# Nanobody mutants against YbeD

The target is the proposed lipoate regulatory protein YbeD from Candidatus Manganitrophaceae bacterium.

Target sequence: MNLDDTDQRVLFTYPCEWTYKVIGYQESAIRQAISELVTEKSFEVSFSNKSSTKKYVSLSLDLVLENEEEREAIYMALKQHPAIKMVL

Starting nanobody, numbered sequentially along the chain: QVQLVESGGGLVQAGGSLRLSCAASGFTGTIYYPAWYRQAPGKEREWVAAILVLSGTKKYADSVKGRFTISRDNAKNTVYLQMNSLKPEDTAVYYCYVYSGRSYWGQGTQVTVSA

A model of the two together, with the target as the first chain:
Amino acid sequence: MNLDDTDQRVLFTYPCEWTYKVIGYQESAIRQAISELVTEKSFEVSFSNKSSTKKYVSLSLDLVLENEEEREAIYMALKQHPAIKMVL
Amino acid sequence: QVQLVESGGGLVQAGGSLRLSCAASGFTGTIYYPAWYRQAPGKEREWVAAILVLSGTKKYADSVKGRFTISRDNAKNTVYLQMNSLKPEDTAVYYCYVYSGRSYWGQGTQVTVSA
């Protein structure tokens, strides 16, 4: 699994606070997708940005991750959802 | 209660094959990202393969591409790992993992590949 093309692999101490940037066309659809995927832990979702063309919206998903495997699993679950176009 | 039970591990000679199973039970939500991990003695746990359930895409670590195949039987709620052309360096405890609202791990099944 390739996590990123960064210069280094960052080792995080878990549990840790984490923010995903979740990007798509419709805020309500993104919020629904997050609610379906993250059912057994607390999270916060806030509006982050809307593109200058108003085509995309960006939301911040904040939560506490228990380990690296969970971080990857949530990332992949978000990334594959049809309402979500990009996850950072 | 939620359970993941692995089976199918064992001792096999290099070049041989094994099929691992992970039976999932008690889940009330959607199972996302069924995956296999492995850990050899004295080494960090490493990711082996996963299914992106919503798209159906299968992903593999470079070290196992072309030799291992992950699959899922939705009717039986079971995830499989077909391991062909096994090498001694595949020796490890193999763990089933699923994400369904949170992380769930199996207890692991030992795979030993003799030269």

All structures and outcomes here are computed, and none has been confirmed by experiment.

## Mutant 1

Problem: With the starting binder as the reference, what is the predicted net effect of Y33M+G101F on binding?

Solution: A large loss, with no reliable pose. In the reference, CDR1 Tyr33 rests on target Ala73 and Met76, and CDR3 Gly101 forms a backbone hydrogen bond with target Glu40. Losing the ring or crowding that backbone could be responsible.

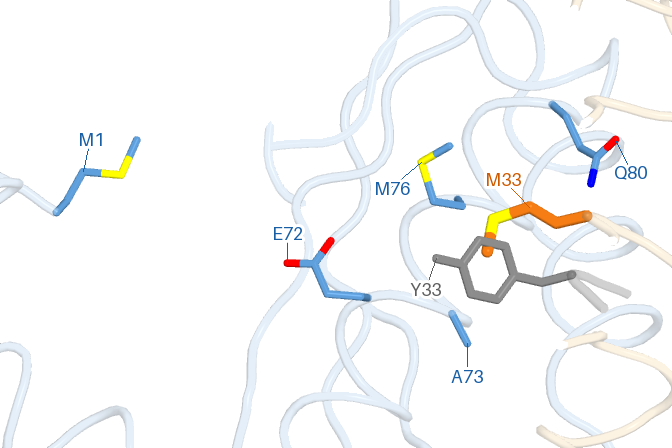
Y33M near target Ala73 and Met76, with the old side chain gray, the new one orange and target residues blue. The close-ups each come from a single predicted structure, whose polar contacts are dashed; the text goes by what most predictions agree on, which may be fewer bonds.

## Mutant 2

Problem: Is L52I+Y104S predicted to raise, lower or preserve binding?

Solution: Lower it, leaving the pose uncertain. CDR2 Leu52 lies against target Met76, while CDR3 Tyr104 has no steady contact. Isoleucine keeps the hydrophobic character, so the contacts offer little explanation.

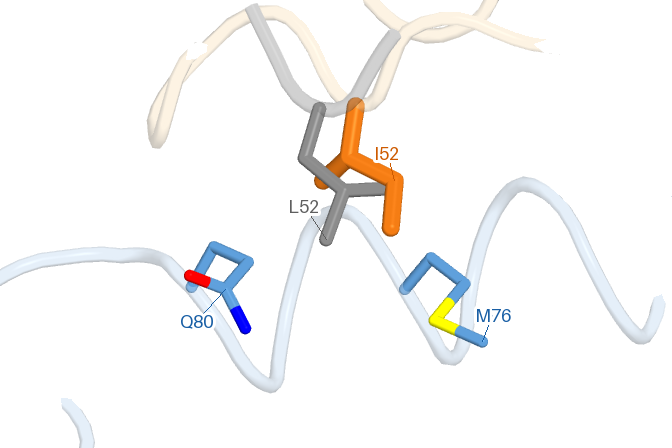
L52I near target Met76 and Gln80.

## Mutant 3

Problem: Will L52H+R102N let the modelled binder engage the target more strongly?

Solution: No, far less strongly, and no convincing complex emerges. Polar histidine may suit target Met76 poorly, though CDR3 also gives up Arg102, which leans on target Glu40.

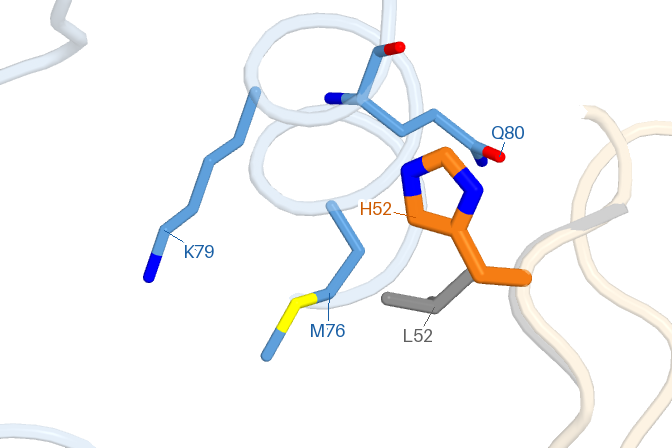
L52H overlaid on the reference pose, near target Met76 and Gln80.

## Mutant 4

Problem: Does Y32P+L54G+Y99W+R102Y strengthen predicted binding?

Solution: No, it gets much weaker, and the binder cannot be placed reliably. Four contacting residues change together. Among them, Tyr32 covers target Leu37 and Ala77, and Tyr99 hydrogen-bonds to the target's Leu37 backbone while resting on its Ala73 and Ile74. Disturbing this hydrophobic patch is a plausible cause.

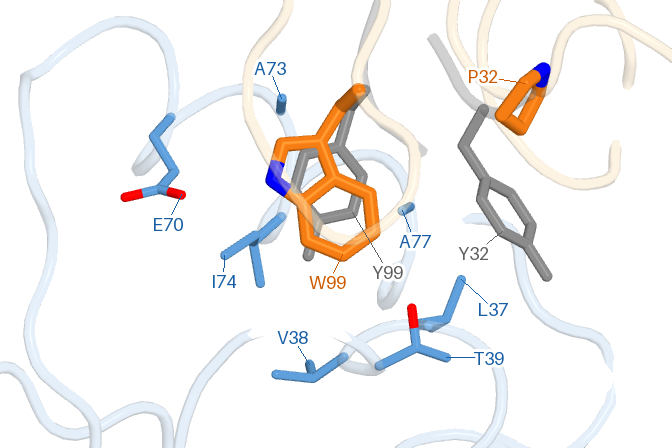
Y99W and Y32P overlaid on the reference pose, near target Leu37, Ala73 and Ile74.

## Mutant 5

Problem: Is the interaction likely to be reinforced by L52I+L54Y+S55T+S103Q?

Solution: Yes, the prediction improves, and this becomes the reference. Ile52 touches target Gln80 as well as Met76, and the larger Tyr54 spans target Gln80, His81 and Pro82. In CDR3, Gln103 reaches farther than serine, hydrogen-bonding to target Asn67 and resting on Glu70. Binder Tyr97 and Tyr99 gain hydrogen bonds to the target's Glu69 backbone and Glu70, respectively.

These gains apparently outweigh the lost backbone hydrogen bonds from binder positions 53–55 to target Gln80, which Thr55 only grazes, and the lost bond from Tyr99 to target Leu37. The success of Ile52 here also casts suspicion on Y104S in mutant 2.

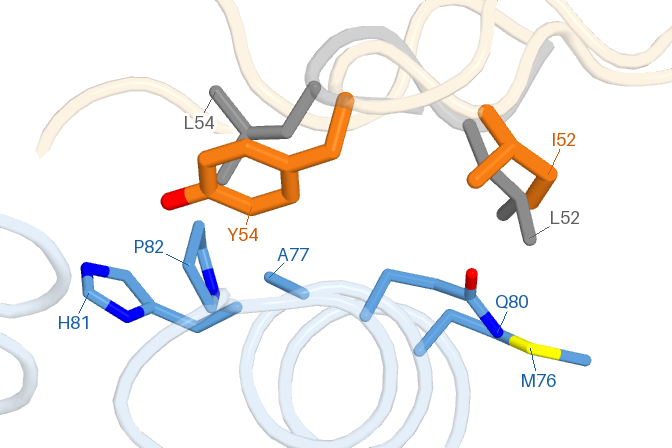
L54Y and L52I near target Met76, Gln80, His81 and Pro82.

## Mutant 6

Problem: What is the predicted net effect of Y54V+T55S?

Solution: A loss. Val54 keeps target Gln80 but no longer reaches His81 or Pro82. Position 55 only brushes target Gln80 either way, so the missing ring is the likelier cause.

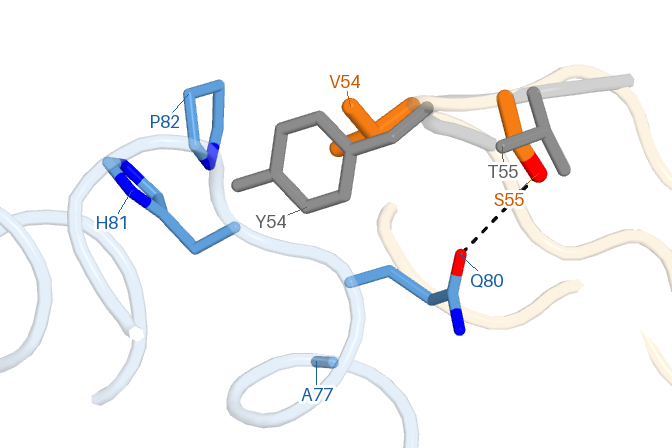
Y54V and T55S near target Gln80, His81 and Pro82.

## Mutant 7

Problem: Is Y32V+I52R expected to raise, lower or preserve binding?

Solution: Lower it sharply, with no dependable pose. Valine may be too short to cover target Leu37 as Tyr32 does, and arginine brings a charge to where Ile52 meets the nonpolar target Met76.

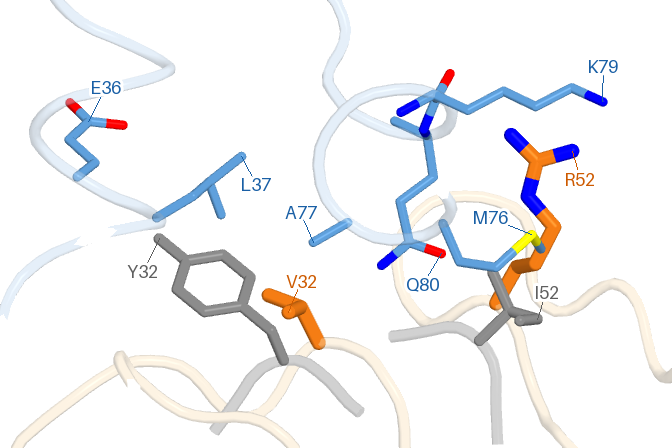
I52R and Y32V near target Leu37, Met76 and Gln80.

## Mutant 8

Problem: Will T30S+P34M+T57Y let the modelled binder engage more strongly?

Solution: Yes, more strongly, and it becomes the reference. CDR2 Thr57 makes no steady contact, whereas Tyr57 lies across target Met76 and Gln80. That added surface probably helps, although Ser30 and Met34, which stay off the target, could reshape CDR1.

Binder Tyr32 and Gln103 gain hydrogen bonds to the backbones of target Glu36 and Glu70, respectively. Meanwhile Tyr54 leaves target Gln80, and Gly101 and Tyr104 lose hydrogen bonds to target Leu37 and Glu40.

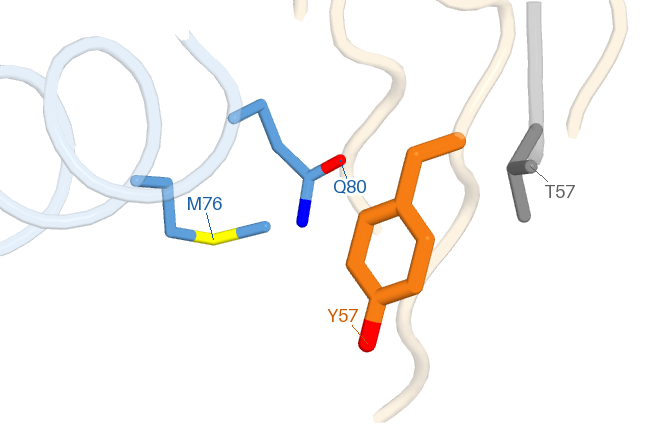
T57Y near target Met76 and Gln80.

## Mutant 9

Problem: Does I52F+Y54H+Y57P+G101N strengthen predicted binding?

Solution: No, it gets far weaker, and the pose is unresolved. Three replacements alter the CDR2 residues covering target Met76, Gln80 and Pro82. Proline removes a ring and may distort the backbone, but no single cause is isolated.

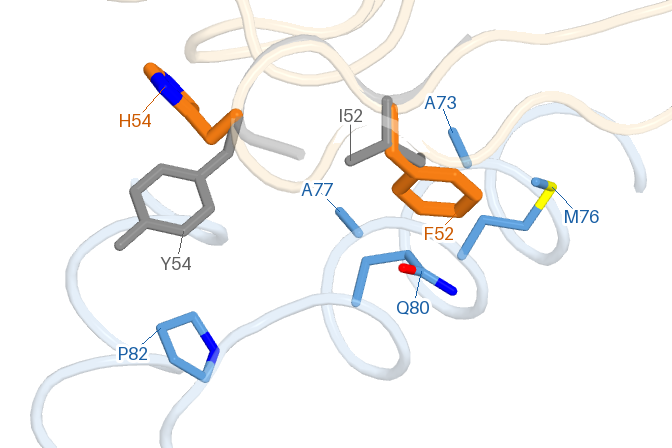
I52F and Y54H overlaid on the reference pose, near target Met76, Gln80 and Pro82.

## Mutant 10

Problem: Is the interaction likely to be reinforced by G101F+R102K?

Solution: No, it is predicted to be undermined. Phe101 makes more contact than glycine, against target Glu36, Thr39 and Glu40, but this polar patch may offer a hydrophobic ring little. Lys102 also only skims target Glu40, where arginine sits snugly.

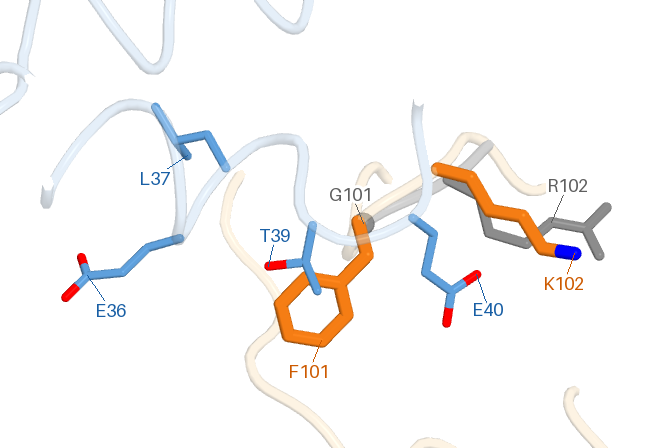
G101F and R102K near target Glu36, Thr39 and Glu40.

## Mutant 11

Problem: What is the computed net effect of I52N+Y54L+Y57T+Q103S?

Solution: A large loss, without a trustworthy pose. Three replacements restore starting residues, giving up two CDR2 rings and the Gln103 side chain that reaches target Asn67. Polar Asn52 probably also suits target Met76 poorly.

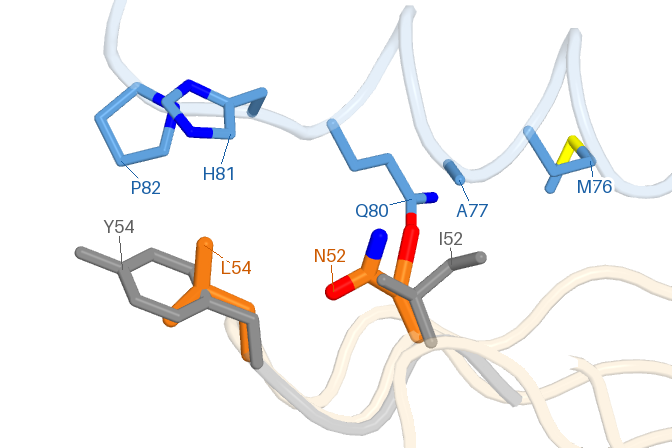
Y54L and I52N near target Met76, Gln80 and Pro82.

## Mutant 12

Problem: Is Y32V+T55F+Y57W+G101N predicted to raise, lower or preserve binding?

Solution: Lower it greatly, and the model finds no clear placement. Thr55 and Tyr57 both now rest on target Gln80, so enlarging both may crowd it. Val32 also removes the ring covering target Glu36 and Leu37.

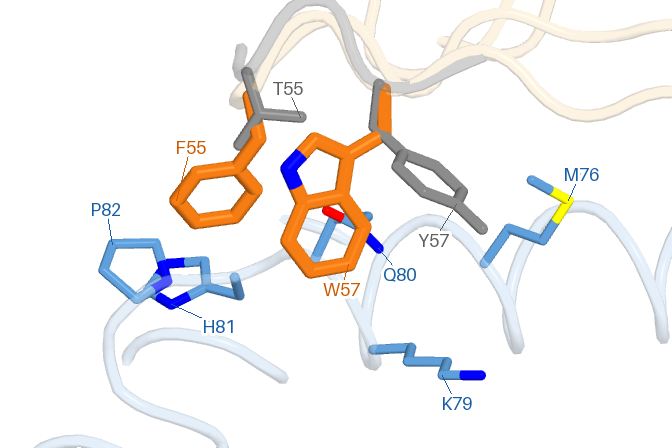
Y57W and T55F overlaid on the reference pose, near target Met76 and Gln80.

## Mutant 13

Problem: Will Y32W+Y57R+R102K let the modelled binder engage more strongly?

Solution: No, less strongly. Trp32 retains the contacts with target Glu36 and Leu37, and Lys102 still meets target Glu40. Arg57, however, loses target Met76 and hardly reaches Gln80, making it the main suspect.

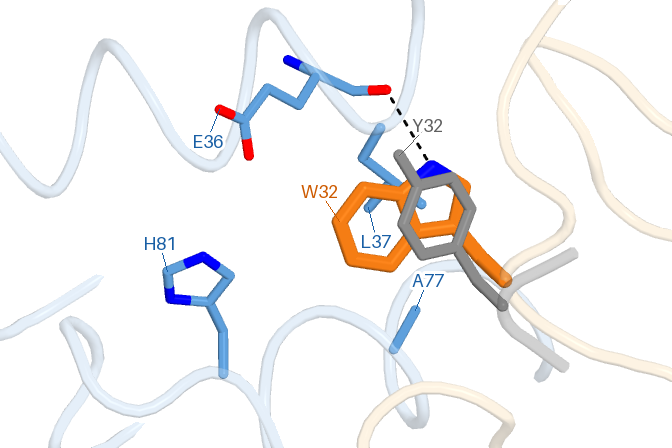
Y32W near target Glu36 and Leu37.

## Mutant 14

Problem: Does Y33R+A50N+Y97F+Y99F strengthen predicted binding?

Solution: No, it gets much weaker, with no credible pose. Arg33 and Asn50 put charged or polar groups where the reference touches target Met76. Phenylalanine keeps both CDR3 rings but removes their hydroxyls, the likely means by which Tyr97 hydrogen-bonds to the target's Glu69 backbone.

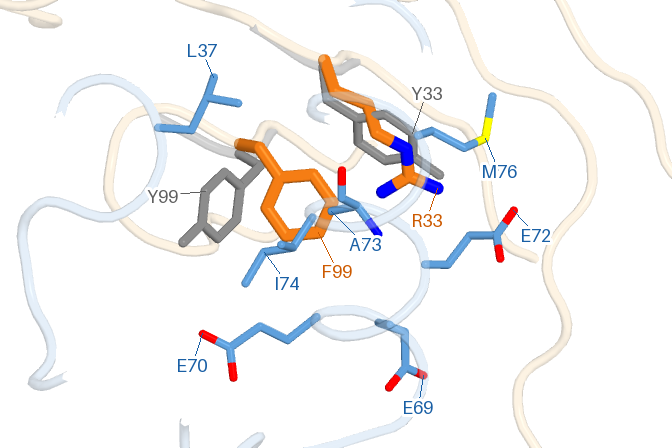
Y99F and Y33R overlaid on the reference pose, near target Ala73, Ile74 and Met76.

## Mutant 15

Problem: Is the interaction likely to be reinforced by Y32L+V53P+K58T+R102S?

Solution: Yes, the prediction improves, giving a new reference. Leu32 gives up target Glu36 but keeps Leu37, suggesting that a nonpolar side chain of sufficient reach is enough here. Ser102 hydrogen-bonds to target Glu40, which arginine only leans on. Positions 53 and 58 have no steady contact before or after, though they may influence the shape of CDR2.

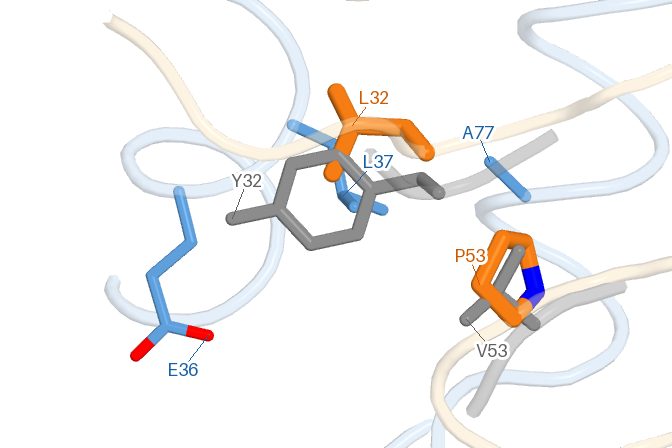
Y32L and V53P near target Glu36, Leu37 and Ala77.

## Mutant 16

Problem: What is the predicted net effect of Y33N+Y57W+K59R+Q103R?

Solution: A large loss, and the pose becomes unreliable. Tyr33, Tyr57 and Lys59 all touch target Met76, so much of its cover changes at once. Arginine may also fail to reproduce the hydrogen bonds from Gln103 to target Asn67 and Glu70, despite the acidic surroundings.

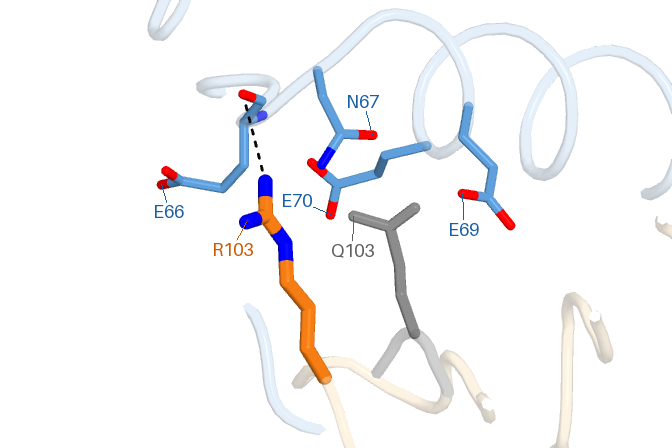
Q103R near target Asn67, Glu69 and Glu70.

## Mutant 17

Problem: Is Y33V+I52H+K59W+Y99K expected to raise, lower or preserve binding?

Solution: Lower it steeply, with no settled pose. Both Tyr33 and Tyr99 are removed from around target Ala73, and lysine probably suits the nonpolar target Ile74 poorly. His52 and Trp59 also alter the surface facing target Met76.

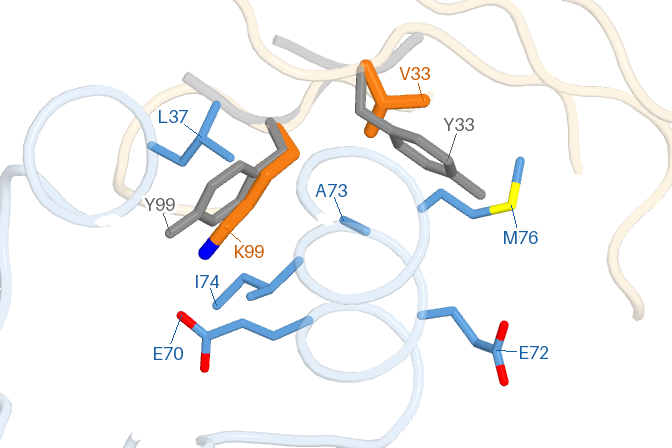
Y99K and Y33V overlaid on the reference pose, near target Ala73, Ile74 and Met76.

## Mutant 18

Problem: Will Y33Q+Y57F+Y97I+S100R let the modelled binder engage more strongly?

Solution: No, far less strongly, and its placement is doubtful. The rings of Tyr33 and Tyr97 leave target Ala73, and isoleucine has no hydroxyl to offer the target's Glu69 backbone. Phe57 and the bulky Arg100, replacing a serine that grazes target Thr39 and Glu40, may contribute.

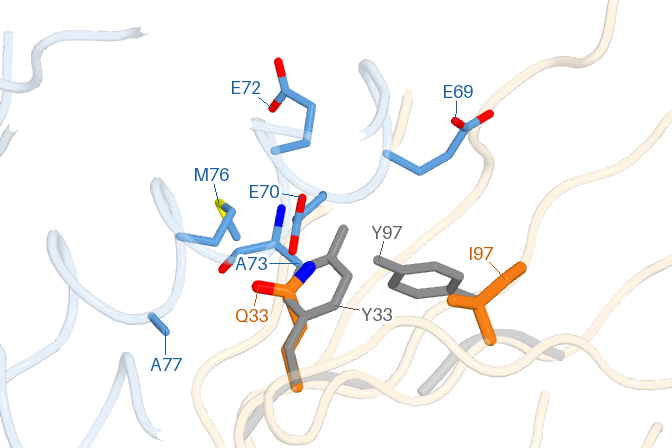
Y33Q and Y97I overlaid on the reference pose, near target Glu69, Ala73 and Met76.

## Mutant 19

Problem: Does G29S+S102N strengthen predicted binding?

Solution: Yes, and it becomes the reference. Asn102 rests on target Glu40 without serine's hydrogen bond, and CDR1 position 29 still has no steady contact. Binder Tyr99 regains its hydrogen bond to the target's Leu37 backbone, which may help, but the local contacts do not explain the gain.

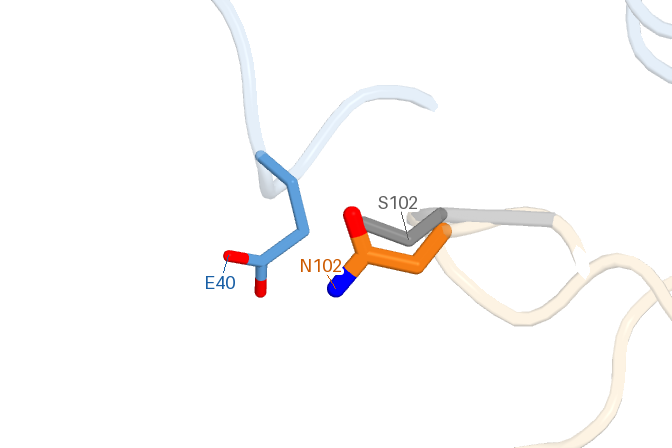
S102N beside target Glu40.

## What this target wants

Mutant 19 is the best overall, with a confidently modelled interface and predicted binding far better than the start.

Final sequence: QVQLVESGGGLVQAGGSLRLSCAASGFTSSILYMAWYRQAPGKEREWVAAIIPYTGYTKYADSVKGRFTISRDNAKNTVYLQMNSLKPEDTAVYYCYVYSGNQYWGQGTQVTVSA

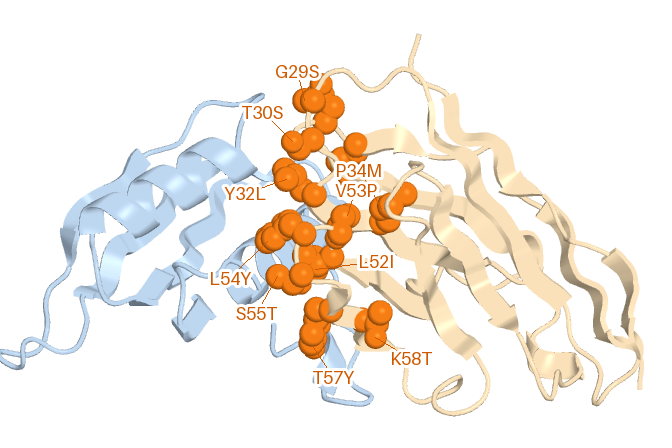
The final complex, with the target pale blue, the binder pale orange and side chains that differ from the start as orange spheres.

The predictions favor covering the target helix around Ala73, Ile74 and Met76 with binder Tyr33, Tyr97 and Tyr99. The last two also hydrogen-bond to the target backbone, while framework Tyr37 and Trp105 rest on target Glu69. In CDR2, they favor nonpolar Ile52 and aromatic Tyr57 against target Met76 and Gln80, supported by Ala50, Thr55 and Lys59. Tyr54 adds reach, finally touching target Leu37 and His81 and hydrogen-bonding to the Ala77 backbone.

At the edges, they favor a nonpolar residue such as Leu32 against target Leu37, a small neutral polar residue at 102 beside target Glu40, and Gln103 for hydrogen bonds to target Asn67 and Glu70.

They disfavor replacing the three central tyrosines, putting polar or charged residues at 52, removing the rings at 54 and 57, and enlarging Gly101. Because every mutant combines replacements, these preferences are inferred from groups of changes.